# Substitutions in an antibody Fv directed at a Streptomyces DUF4232 protein

The target was a DUF4232 domain-containing protein from Streptomyces, possibly a single domain of it. Its site spanned strands and loops, mixing charged side chains with aromatic and proline surfaces. All structures and outcomes here were computed predictions, not laboratory measurements.

Target sequence: MAIEAGSVCTSLTDRRYEVSCGTTAFGDIRYNCTAGQRVRCPRTAAVTLRNVGRIPMAVIVVSGVREGDRRFAPPTALAPGSTVTLRPRPEGGYFFDILVRSVKPGHGVVKVLAVR

Starting Fv: VH: DVQLQESGPSLVKPSQTLSLTCSVTGDSITNGLWSWIRKFPGNRLEYMGYVDYGGSAYYNPSLKSRISITRDTSKNQYYLDLNSVTTEDTATYYCANRNLDYWGQGTLVTVSA VL: DIVLTQSPATLSVTPGNSVSLSCRASQSVSSVLHWYQQKSHESPRLLIKYASTLESGIPSRFSGSGSGTDFTLSINSVETEDFGMYFCQQEYSSPPTFGGGTKLEIK

Predicted complex (target, then binder):
Amino acid sequence: MAIEAGSVCTSLTDRRYEVSCGTTAFGDIRYNCTAGQRVRCPRTAAVTLRNVGRIPMAVIVVSGVREGDRRFAPPTALAPGSTVTLRPRPEGGYFFDILVRSVKPGHGVVKVLAVR
Amino acid sequence: DVQLQESGPSLVKPSQTLSLTCSVTGDSITNGLWSWIRKFPGNRLEYMGYVDYGGSAYYNPSLKSRISITRDTSKNQYYLDLNSVTTEDTATYYCANRNLDYWGQGTLVTVSA
Amino acid sequence: DIVLTQSPATLSVTPGNSVSLSCRASQSVSSVLHWYQQKSHESPRLLIKYASTLESGIPSRFSGSGSGTDFTLSINSVETEDFGMYFCQQEYSSPPTFGGGTKLEIK
């Protein structure tokens, strides 16, 4: 299930681990690409998120320059009502995933506003 | 209240495949990313890889020709297979979530003729 | 691979004294550096995440600092339960790597 504008990711406060918000495919957060296929996997340039819940959230971009080179960015805080645009590092690289978790007790709710 | 438990053989012969199971209770494995880590004699730790929500795996390049991490969501388990082992693969093997908040108790696997 | 060098390899301390453990990275890991404690016959226990954030349930006598390549774990007023191995770990760049550890032992 590909993330798109309007998609919602939830995280539960009783978890001590991160939850993936992406499709989790080879090479891209949106597209389920099969390794070794001739078809080039489309690449996501940016994802804009809003915290539509009542608790603070942390979000982590997973990106890299090539398929096996996953880098986990430091967490970006996303306060209730706040918006953030996430991009791969380096720009133009692979956008593998977004990990989300709640920072305080309560259900965390993050809405995807835009995908490019 | 997530718990992880390793299981599998404690002795494996050289050239065989080392196969371990991690059983997860307290949450669905589809809600996280799940790792294998090993600790060699002499206290050196090595991150082996993880399997993500969609079942795709990342592997440490030092192991990539020999390692497979898979899962069975109906059993709430994920697995390590390490092919063509040698005595240098003797270690305590841990399952854990990706951000290493939850660890299993560890299982010692000895590779010996 | 990013090499993490921990020093000292062994640190002997009398309970009640304070100590600092060093972890140096071969290249920048930003702040994506974590600290673990492992006692004999136990699994590693996360103490500090992202260089300085104390994990829930960890005593406040533990603290972490640093960014880039130089990181420090500090224990203020060591207690007898603190003896064991301490590891740093980076996950900024693949593959994630661990330091060689510092053994904290009673003097």
């Amino acid at each position: 299930m590909a993330i798109e504008a309007g998609s919602v990711c939830t995280s539960l406060t009783d978890r001590r681990y991160e939850v993936s918000c992406g499709t989790t495919a080879f090479g891209d957060i949106r597209y389920n690409c099969t390794a070794g296929q001739r078809v080039r996997c489309p690449r996501t340039a940016a994802v804009t998120l809003r915290n539509v819940g009542r608790i603070p959230m942390a979000v982590i971009v997973v990106s890299g320059v090539r398929e096996g080179d996953r880098r986990f960015a430091p967490p970006t805080a996303l306060a209730p009502g706040s918006t953030v645009t996430l991009r791969p590092r380096p720009e133009g690289g692979y956008f593998f995933d977004i990990l989300v978790r709640s920072v305080k007790p309560g259900h965390g709710v993050v809405k995807v506003l835009a995908v490019r | 209240d997530v718990q992880l438990q390793e299981s599998g053989p404690s002795l494996v012969k050289p050239s065989q495949t080392l196969s371990l199971t991690c059983s997860v209770t307290g949450d669905s494995i589809t809600n996280g990313l799940w790792s294998w880590i090993r600790k060699f004699p002499g206290n050196r730790l090595e991150y082996m890889g993880y399997v993500d929500y969609g079942g795709s795996a990342y592997y440490n390049p030092s192991l990539k020709s020999r390692i497979s991490i898979t899962r069975d969501t109906s059993k709430n388990q994920y697995y390590l297979d390490l092919n063509s082992v040698t005595t240098e693969d003797t270690a305590t093997y841990y399952c854990a979530n990706r951000n290493l908040d939850y660890w299993g108790q560890g299982t010692l696997v000895t590779v010996s003729a | 691979d990013i090499v993490l060098t921990q020093s000292p390899a062994t640190l002997s301390v009398t309970p009640g004294n304070s100590v600092s453990l060093s972890c140096r990275a071969s290249q920048s890991v930003s702040s994506v550096l974590h600290w673990y404690q492992q006692k004999s016959h136990e699994s590693p226990r996360l103490l500090i995440k992202y260089a300085s954030t104390l994990e829930s349930g960890i005593p406040s006598r533990f603290s972490g600092s640093g960014s880039g390549t130089d990181f420090t774990l500090s224990i203020n007023s060591v207690e007898t339960e603190d003896f064991g191995m301490y590891f740093c770990q980076q996950e900024y760049s693949s593959p994630p790597t661990f330091g060689g550890g510092t053994k904290l032992e009673i003097k």

Binder residues carry H: (heavy) or L: (light) and are numbered sequentially along each chain; unprefixed residues belong to the target. Initially, several heavy-chain residues surrounded Tyr17, H:Arg98 formed a salt bridge with Glu18, and the light chain covered Pro74 and Pro75.

## H:Ser28 to Asp and H:Tyr50 to Ser

Compared with the starting design, this double mutant was predicted to bind worse. H:Ser28 had no steady contact, and H:Tyr50 only grazed Arg70 and Phe72. The mutant could not be placed confidently, which those sparse contacts did not explain.

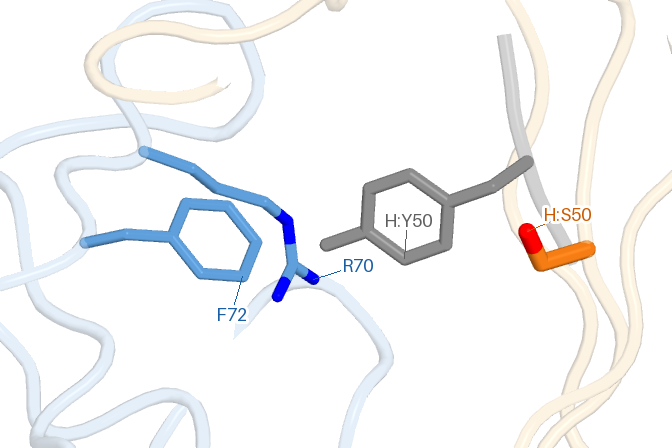
H:Tyr50 to Ser near Arg70 and Phe72, with the old side chain gray, the new one orange and target residues blue. The close-ups each come from a single predicted structure, whose polar contacts are dashed; the text follows the consensus of the predictions, so the two can differ.

## L:Tyr50 to Asn

Per the model, L:Tyr50 to Asn probably lowered affinity. The CDR-L2 tyrosine had rested against Pro75, and no reliable pose emerged without it. Aromatic rings stack well on proline, which a small amide probably could not match.

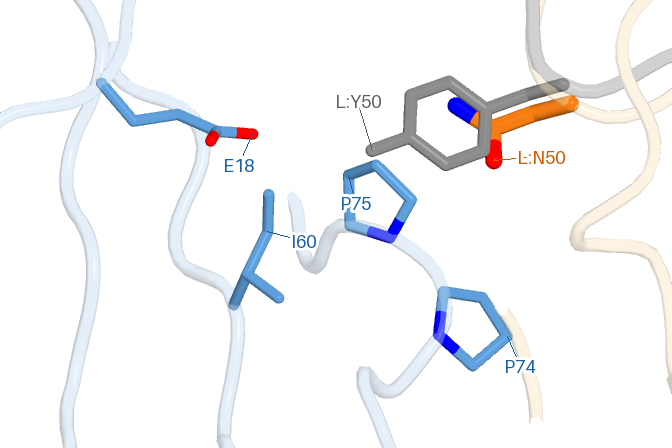
L:Tyr50 to Asn, with Glu18, Ile60, Pro74 and Pro75.

## H:Asn99 to Leu and L:Val32 to Asn

These two substitutions were made together, and the predicted outcome for binding was a decline. H:Asn99 had lain against Glu18 and L:Val32 against Pro74; the mutant's placement was uncertain. Either a nonpolar group beside the acid or a polar one beside the proline could have been responsible.

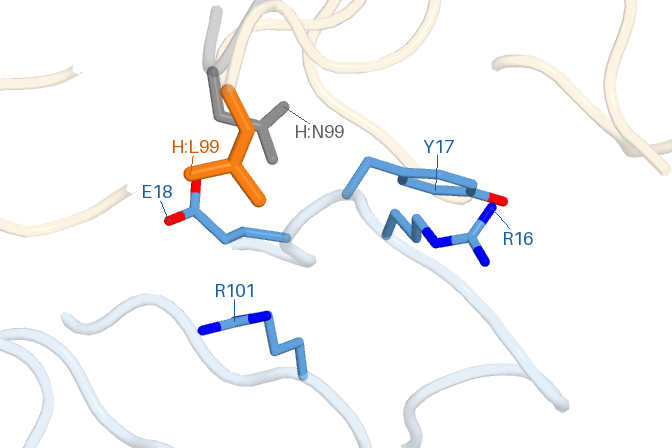
H:Asn99 to Leu, with Arg16, Tyr17, Glu18 and Arg101.

## H:Asp52 to Leu, H:Ser56 to Leu and H:Arg98 to Phe

This mutant, assessed against the target, showed a large loss in predicted affinity and no dependable pose. Neither CDR-H2 residue had made steady contact, whereas H:Arg98 in CDR-H3 had paired with Glu18 and leaned on Phe72. Its removal was the likeliest cause, though not isolated here.

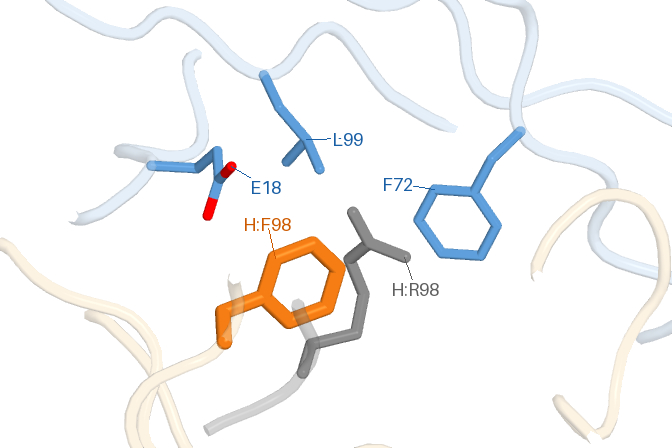
H:Arg98 to Phe, with Glu18, Phe72 and Leu99.

## H:Asp52 to Tyr

Against the starting design, H:Asp52 to Tyr was predicted to bind far better. Where aspartate had found no steady partner, tyrosine packed against Ser20, Thr24 and Phe26 and hydrogen-bonded to Asp97. It plausibly filled unused space while replacing a negative charge near Asp97 with a hydrogen-bond donor. Elsewhere, H:Asp101 gained a salt bridge with Arg101, and H:Tyr58 lost its packing against Arg70. The mutant became the best design so far.

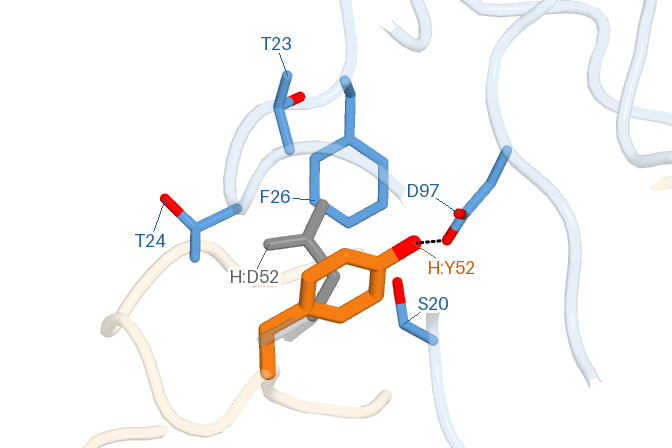
H:Asp52 to Tyr, with Ser20, Thr24, Phe26 and Asp97.

## H:Asn31 to Leu, H:Tyr58 to Phe and H:Arg98 to Phe

According to the model, these substitutions probably lowered affinity, and they were not kept. Packing at H:31 shifted from Tyr17 to Leu12, while H:58 still only brushed Phe26. H:Phe98 lay against Glu18 and Phe72 but could form no salt bridge, and the bridge from H:Asp101 to Arg101 also disappeared. Packing apparently did not replace charge pairing.

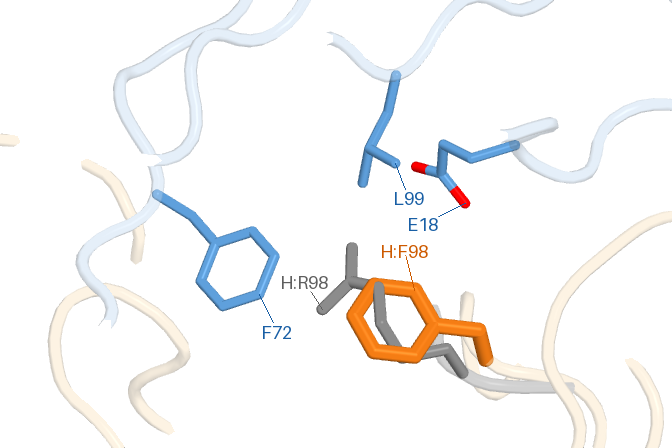
H:Arg98 to Phe, with Glu18, Phe72 and Leu99.

## H:Leu33 to Phe and L:Ser93 to Pro

With both changes made, the predicted outcome for binding was a steep decline. H:Leu33 had skimmed Glu18, Ser20 and Leu99, and L:Ser93 the loop from Asp69 to Arg71. No confident arrangement remained, perhaps because the ring crowded the strands or proline distorted CDR-L3.

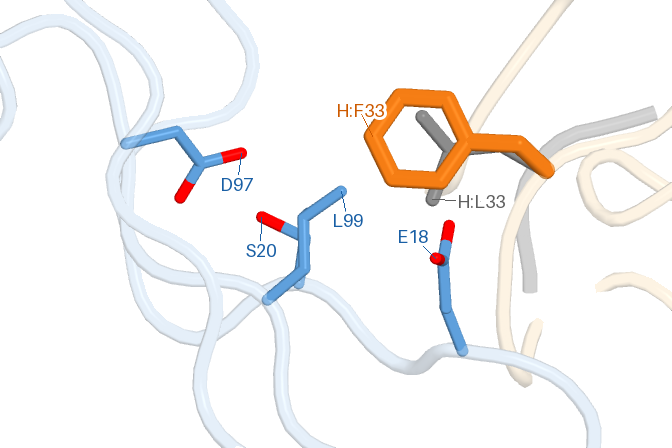
H:Leu33 to Phe, overlaid on the earlier pose, with Glu18, Ser20, Asp97 and Leu99.

## H:Asn31 to Asp and H:Asn99 to Ser

Evaluated against the target, this mutant showed a gain in predicted affinity. H:31 traded its Tyr17 contact for packing against Val19 and a backbone-to-backbone hydrogen bond with Ser20. H:99 exchanged packing against Glu18 for a hydrogen bond to Arg101. Either new bond may have helped, and both substitutions were carried forward.

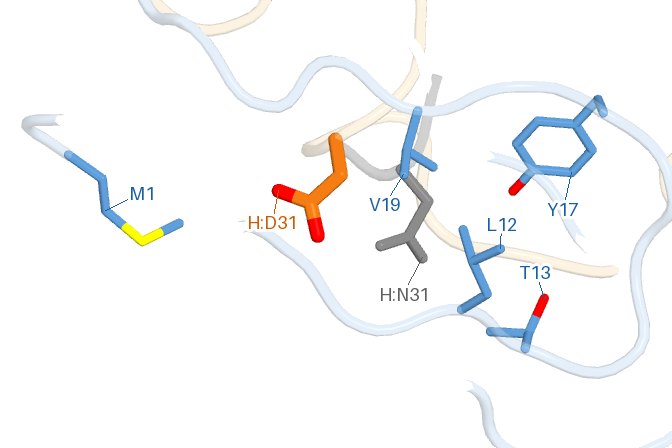
H:Asn31 to Asp, with Leu12, Thr13, Tyr17 and Val19.

## H:Ser28 to Gln, H:Tyr102 to Trp and L:Ser94 to Arg

Relative to the best design so far, this mutant was predicted to bind better, and all three substitutions were retained. The larger ring of H:Trp102 reached Arg15 as well as Arg16 and Tyr17, while H:28 stayed marginal. L:Arg94 gave up hydrogen bonds to the Arg70 backbone and packed against Arg70 and Phe72, despite the neighboring like charge.

Elsewhere, H:Asp27 exchanged its bonds to Arg15 and Tyr17 for contact with Thr13, H:Val2 lost its Tyr17 packing, and L:Ser30 met Pro74. Broader packing may have outweighed the losses, but no single substitution could be credited.

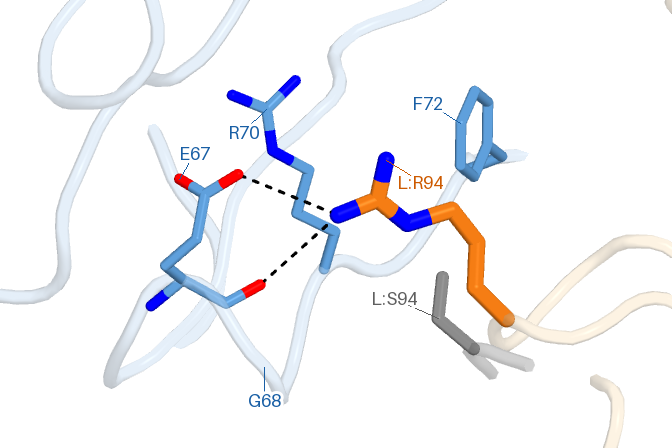
L:Ser94 to Arg, with Glu67, Gly68, Arg70 and Phe72.

## H:Asp27 to Thr, H:Gly32 to Arg and L:Val32 to Tyr

Per the model, this combination probably lowered affinity sharply. The original residues had touched Thr13, hydrogen-bonded to Tyr17 through the backbone, and covered Pro74, respectively. The mutant had no reliable pose, possibly because the bulky arginine or tyrosine lacked room.

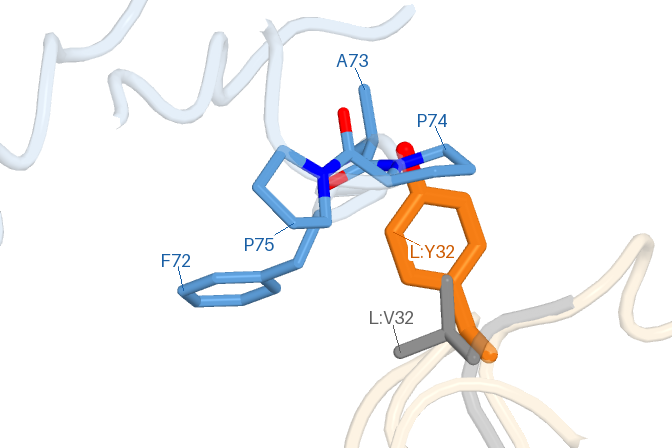
L:Val32 to Tyr, overlaid on the earlier pose, with Phe72, Ala73, Pro74 and Pro75.

## H:Asp31 to Met and H:Arg98 to Leu

After these two heavy-chain changes, the computed outcome for binding was a large decline. H:31 touched the target only lightly before and after. H:Leu98 lost the Glu18 salt bridge and Phe72 packing and merely grazed Glu18 and Leu99, suggesting that arginine's charge and reach both mattered.

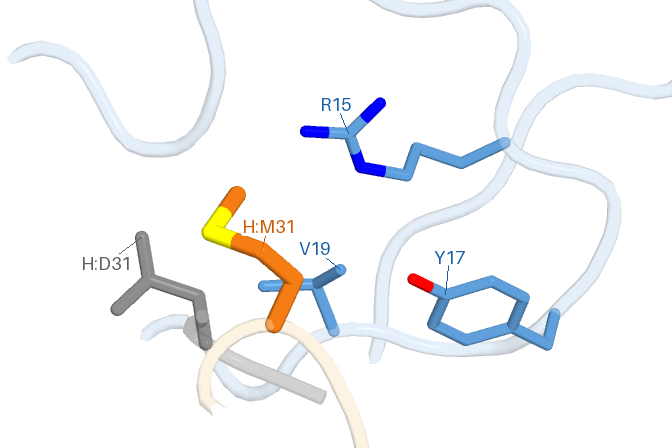
H:Asp31 to Met, with Arg15, Tyr17 and Val19.

## H:Asp31 to Thr

The H:Asp31 to Thr mutant showed essentially no change in predicted affinity. Both side chains only brushed Tyr17, Glu18 and Val19, so the charge seemed dispensable in this design. Aspartate was kept.

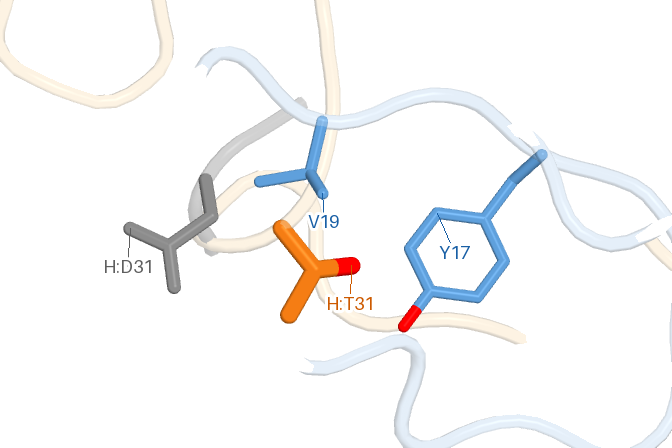
H:Asp31 to Thr, with Tyr17 and Val19.

## L:Tyr92 to Glu

Compared with the best design so far, L:Tyr92 to Glu was predicted to bind far worse. The CDR-L3 tyrosine had packed against Arg71 and Phe72 and shared a backbone hydrogen bond with Phe72. Glutamate instead made a salt bridge and a backbone hydrogen bond to Arg71, while some packing against Tyr17, Val19 and Pro74 was lost elsewhere. This loop appeared to favor aromatic packing over an added charge pair.

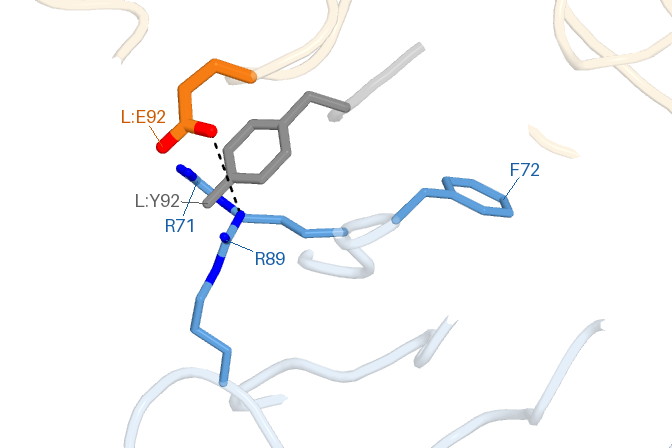
L:Tyr92 to Glu, with Arg71, Phe72 and Arg89.

## L:Tyr50 to Met

The model indicated that L:Tyr50 to Met probably reduced affinity greatly. With the ring against Pro75 gone, the binder could not be positioned confidently. Since polar asparagine and nonpolar methionine both fared worse, the flat aromatic face was probably what counted.

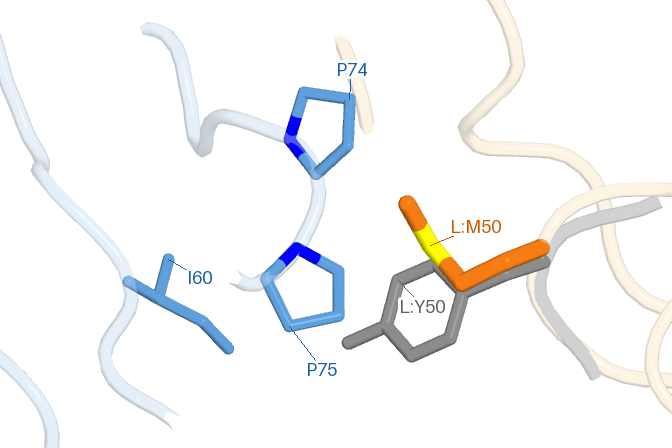
L:Tyr50 to Met, overlaid on the earlier pose, with Ile60, Pro74 and Pro75.

## H:Trp34 to Leu, H:Ser56 to Asn and L:Arg94 to Ser

These substitutions were introduced together, and the predicted outcome for binding was a large decline. H:Leu34 lost the tryptophan's contact with Tyr17. H:56, previously just reaching Ala25, gained hydrogen bonds to Thr24 and packing against Thr24 and Phe26. L:Ser94 recovered its bonds to the Arg70 backbone but no longer packed against Phe72. The lost contacts with the two target rings may have outweighed the added hydrogen bonds.

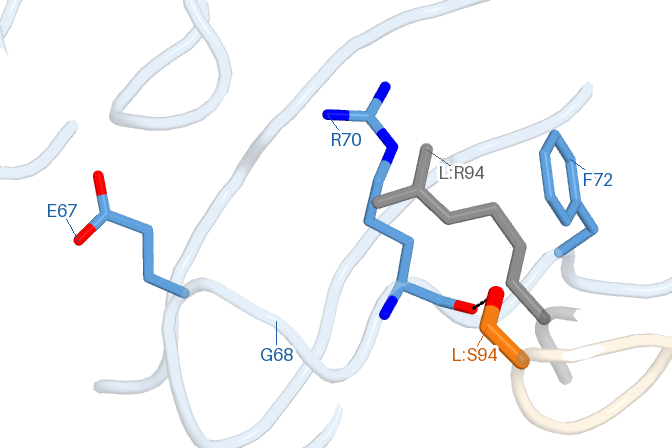
L:Arg94 to Ser, with Glu67, Gly68, Arg70 and Phe72.

## H:Arg98 to Phe

Assessed alone, H:Arg98 to Phe gave a large loss in predicted affinity. Arginine had paired with Glu18 while lying against Phe72 and Leu99, and the mutant had no trustworthy pose. As every mutant lacking this arginine fared worse, the spot seemed to need a positive charge on a long side chain.

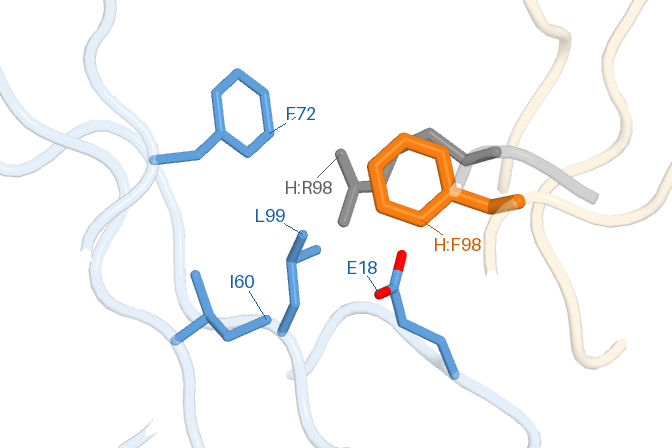
H:Arg98 to Phe, overlaid on the earlier pose, with Glu18, Ile60, Phe72 and Leu99.

## The final design and the target's preferences

The best design overall combined H:Ser28 to Gln, H:Asn31 to Asp, H:Asp52 to Tyr, H:Asn99 to Ser, H:Tyr102 to Trp and L:Ser94 to Arg. It was predicted to bind far better than the start, with a confidently modelled interface.

Final Fv: VH: DVQLQESGPSLVKPSQTLSLTCSVTGDQITDGLWSWIRKFPGNRLEYMGYVYYGGSAYYNPSLKSRISITRDTSKNQYYLDLNSVTTEDTATYYCANRSLDWWGQGTLVTVSA VL: DIVLTQSPATLSVTPGNSVSLSCRASQSVSSVLHWYQQKSHESPRLLIKYASTLESGIPSRFSGSGSGTDFTLSINSVETEDFGMYFCQQEYSRPPTFGGGTKLEIK

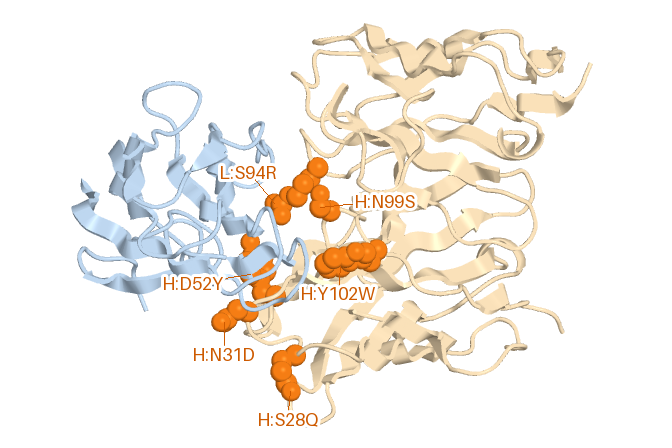
The final complex, with the target pale blue, the binder pale orange and side chains differing from the start as orange spheres.

The predictions favored arginine at H:98 to pair with Glu18, supported by three tyrosines: H:52 against Ser20 and Asp97, L:50 against Pro75, and L:92 against Arg71 and Phe72. Single substitutions supported each of these. Combined mutants pointed less firmly to tryptophans at H:34 and H:102 around Tyr17, serine at H:99 and arginine at L:94, while H:31 accepted aspartate or threonine.

The predictions disfavored a hydrophobic replacement for H:Arg98, trading interface rings for nonaromatic side chains even when a salt bridge resulted, and, more tentatively, extra bulk at H:32, H:33 or L:32 and proline at L:93.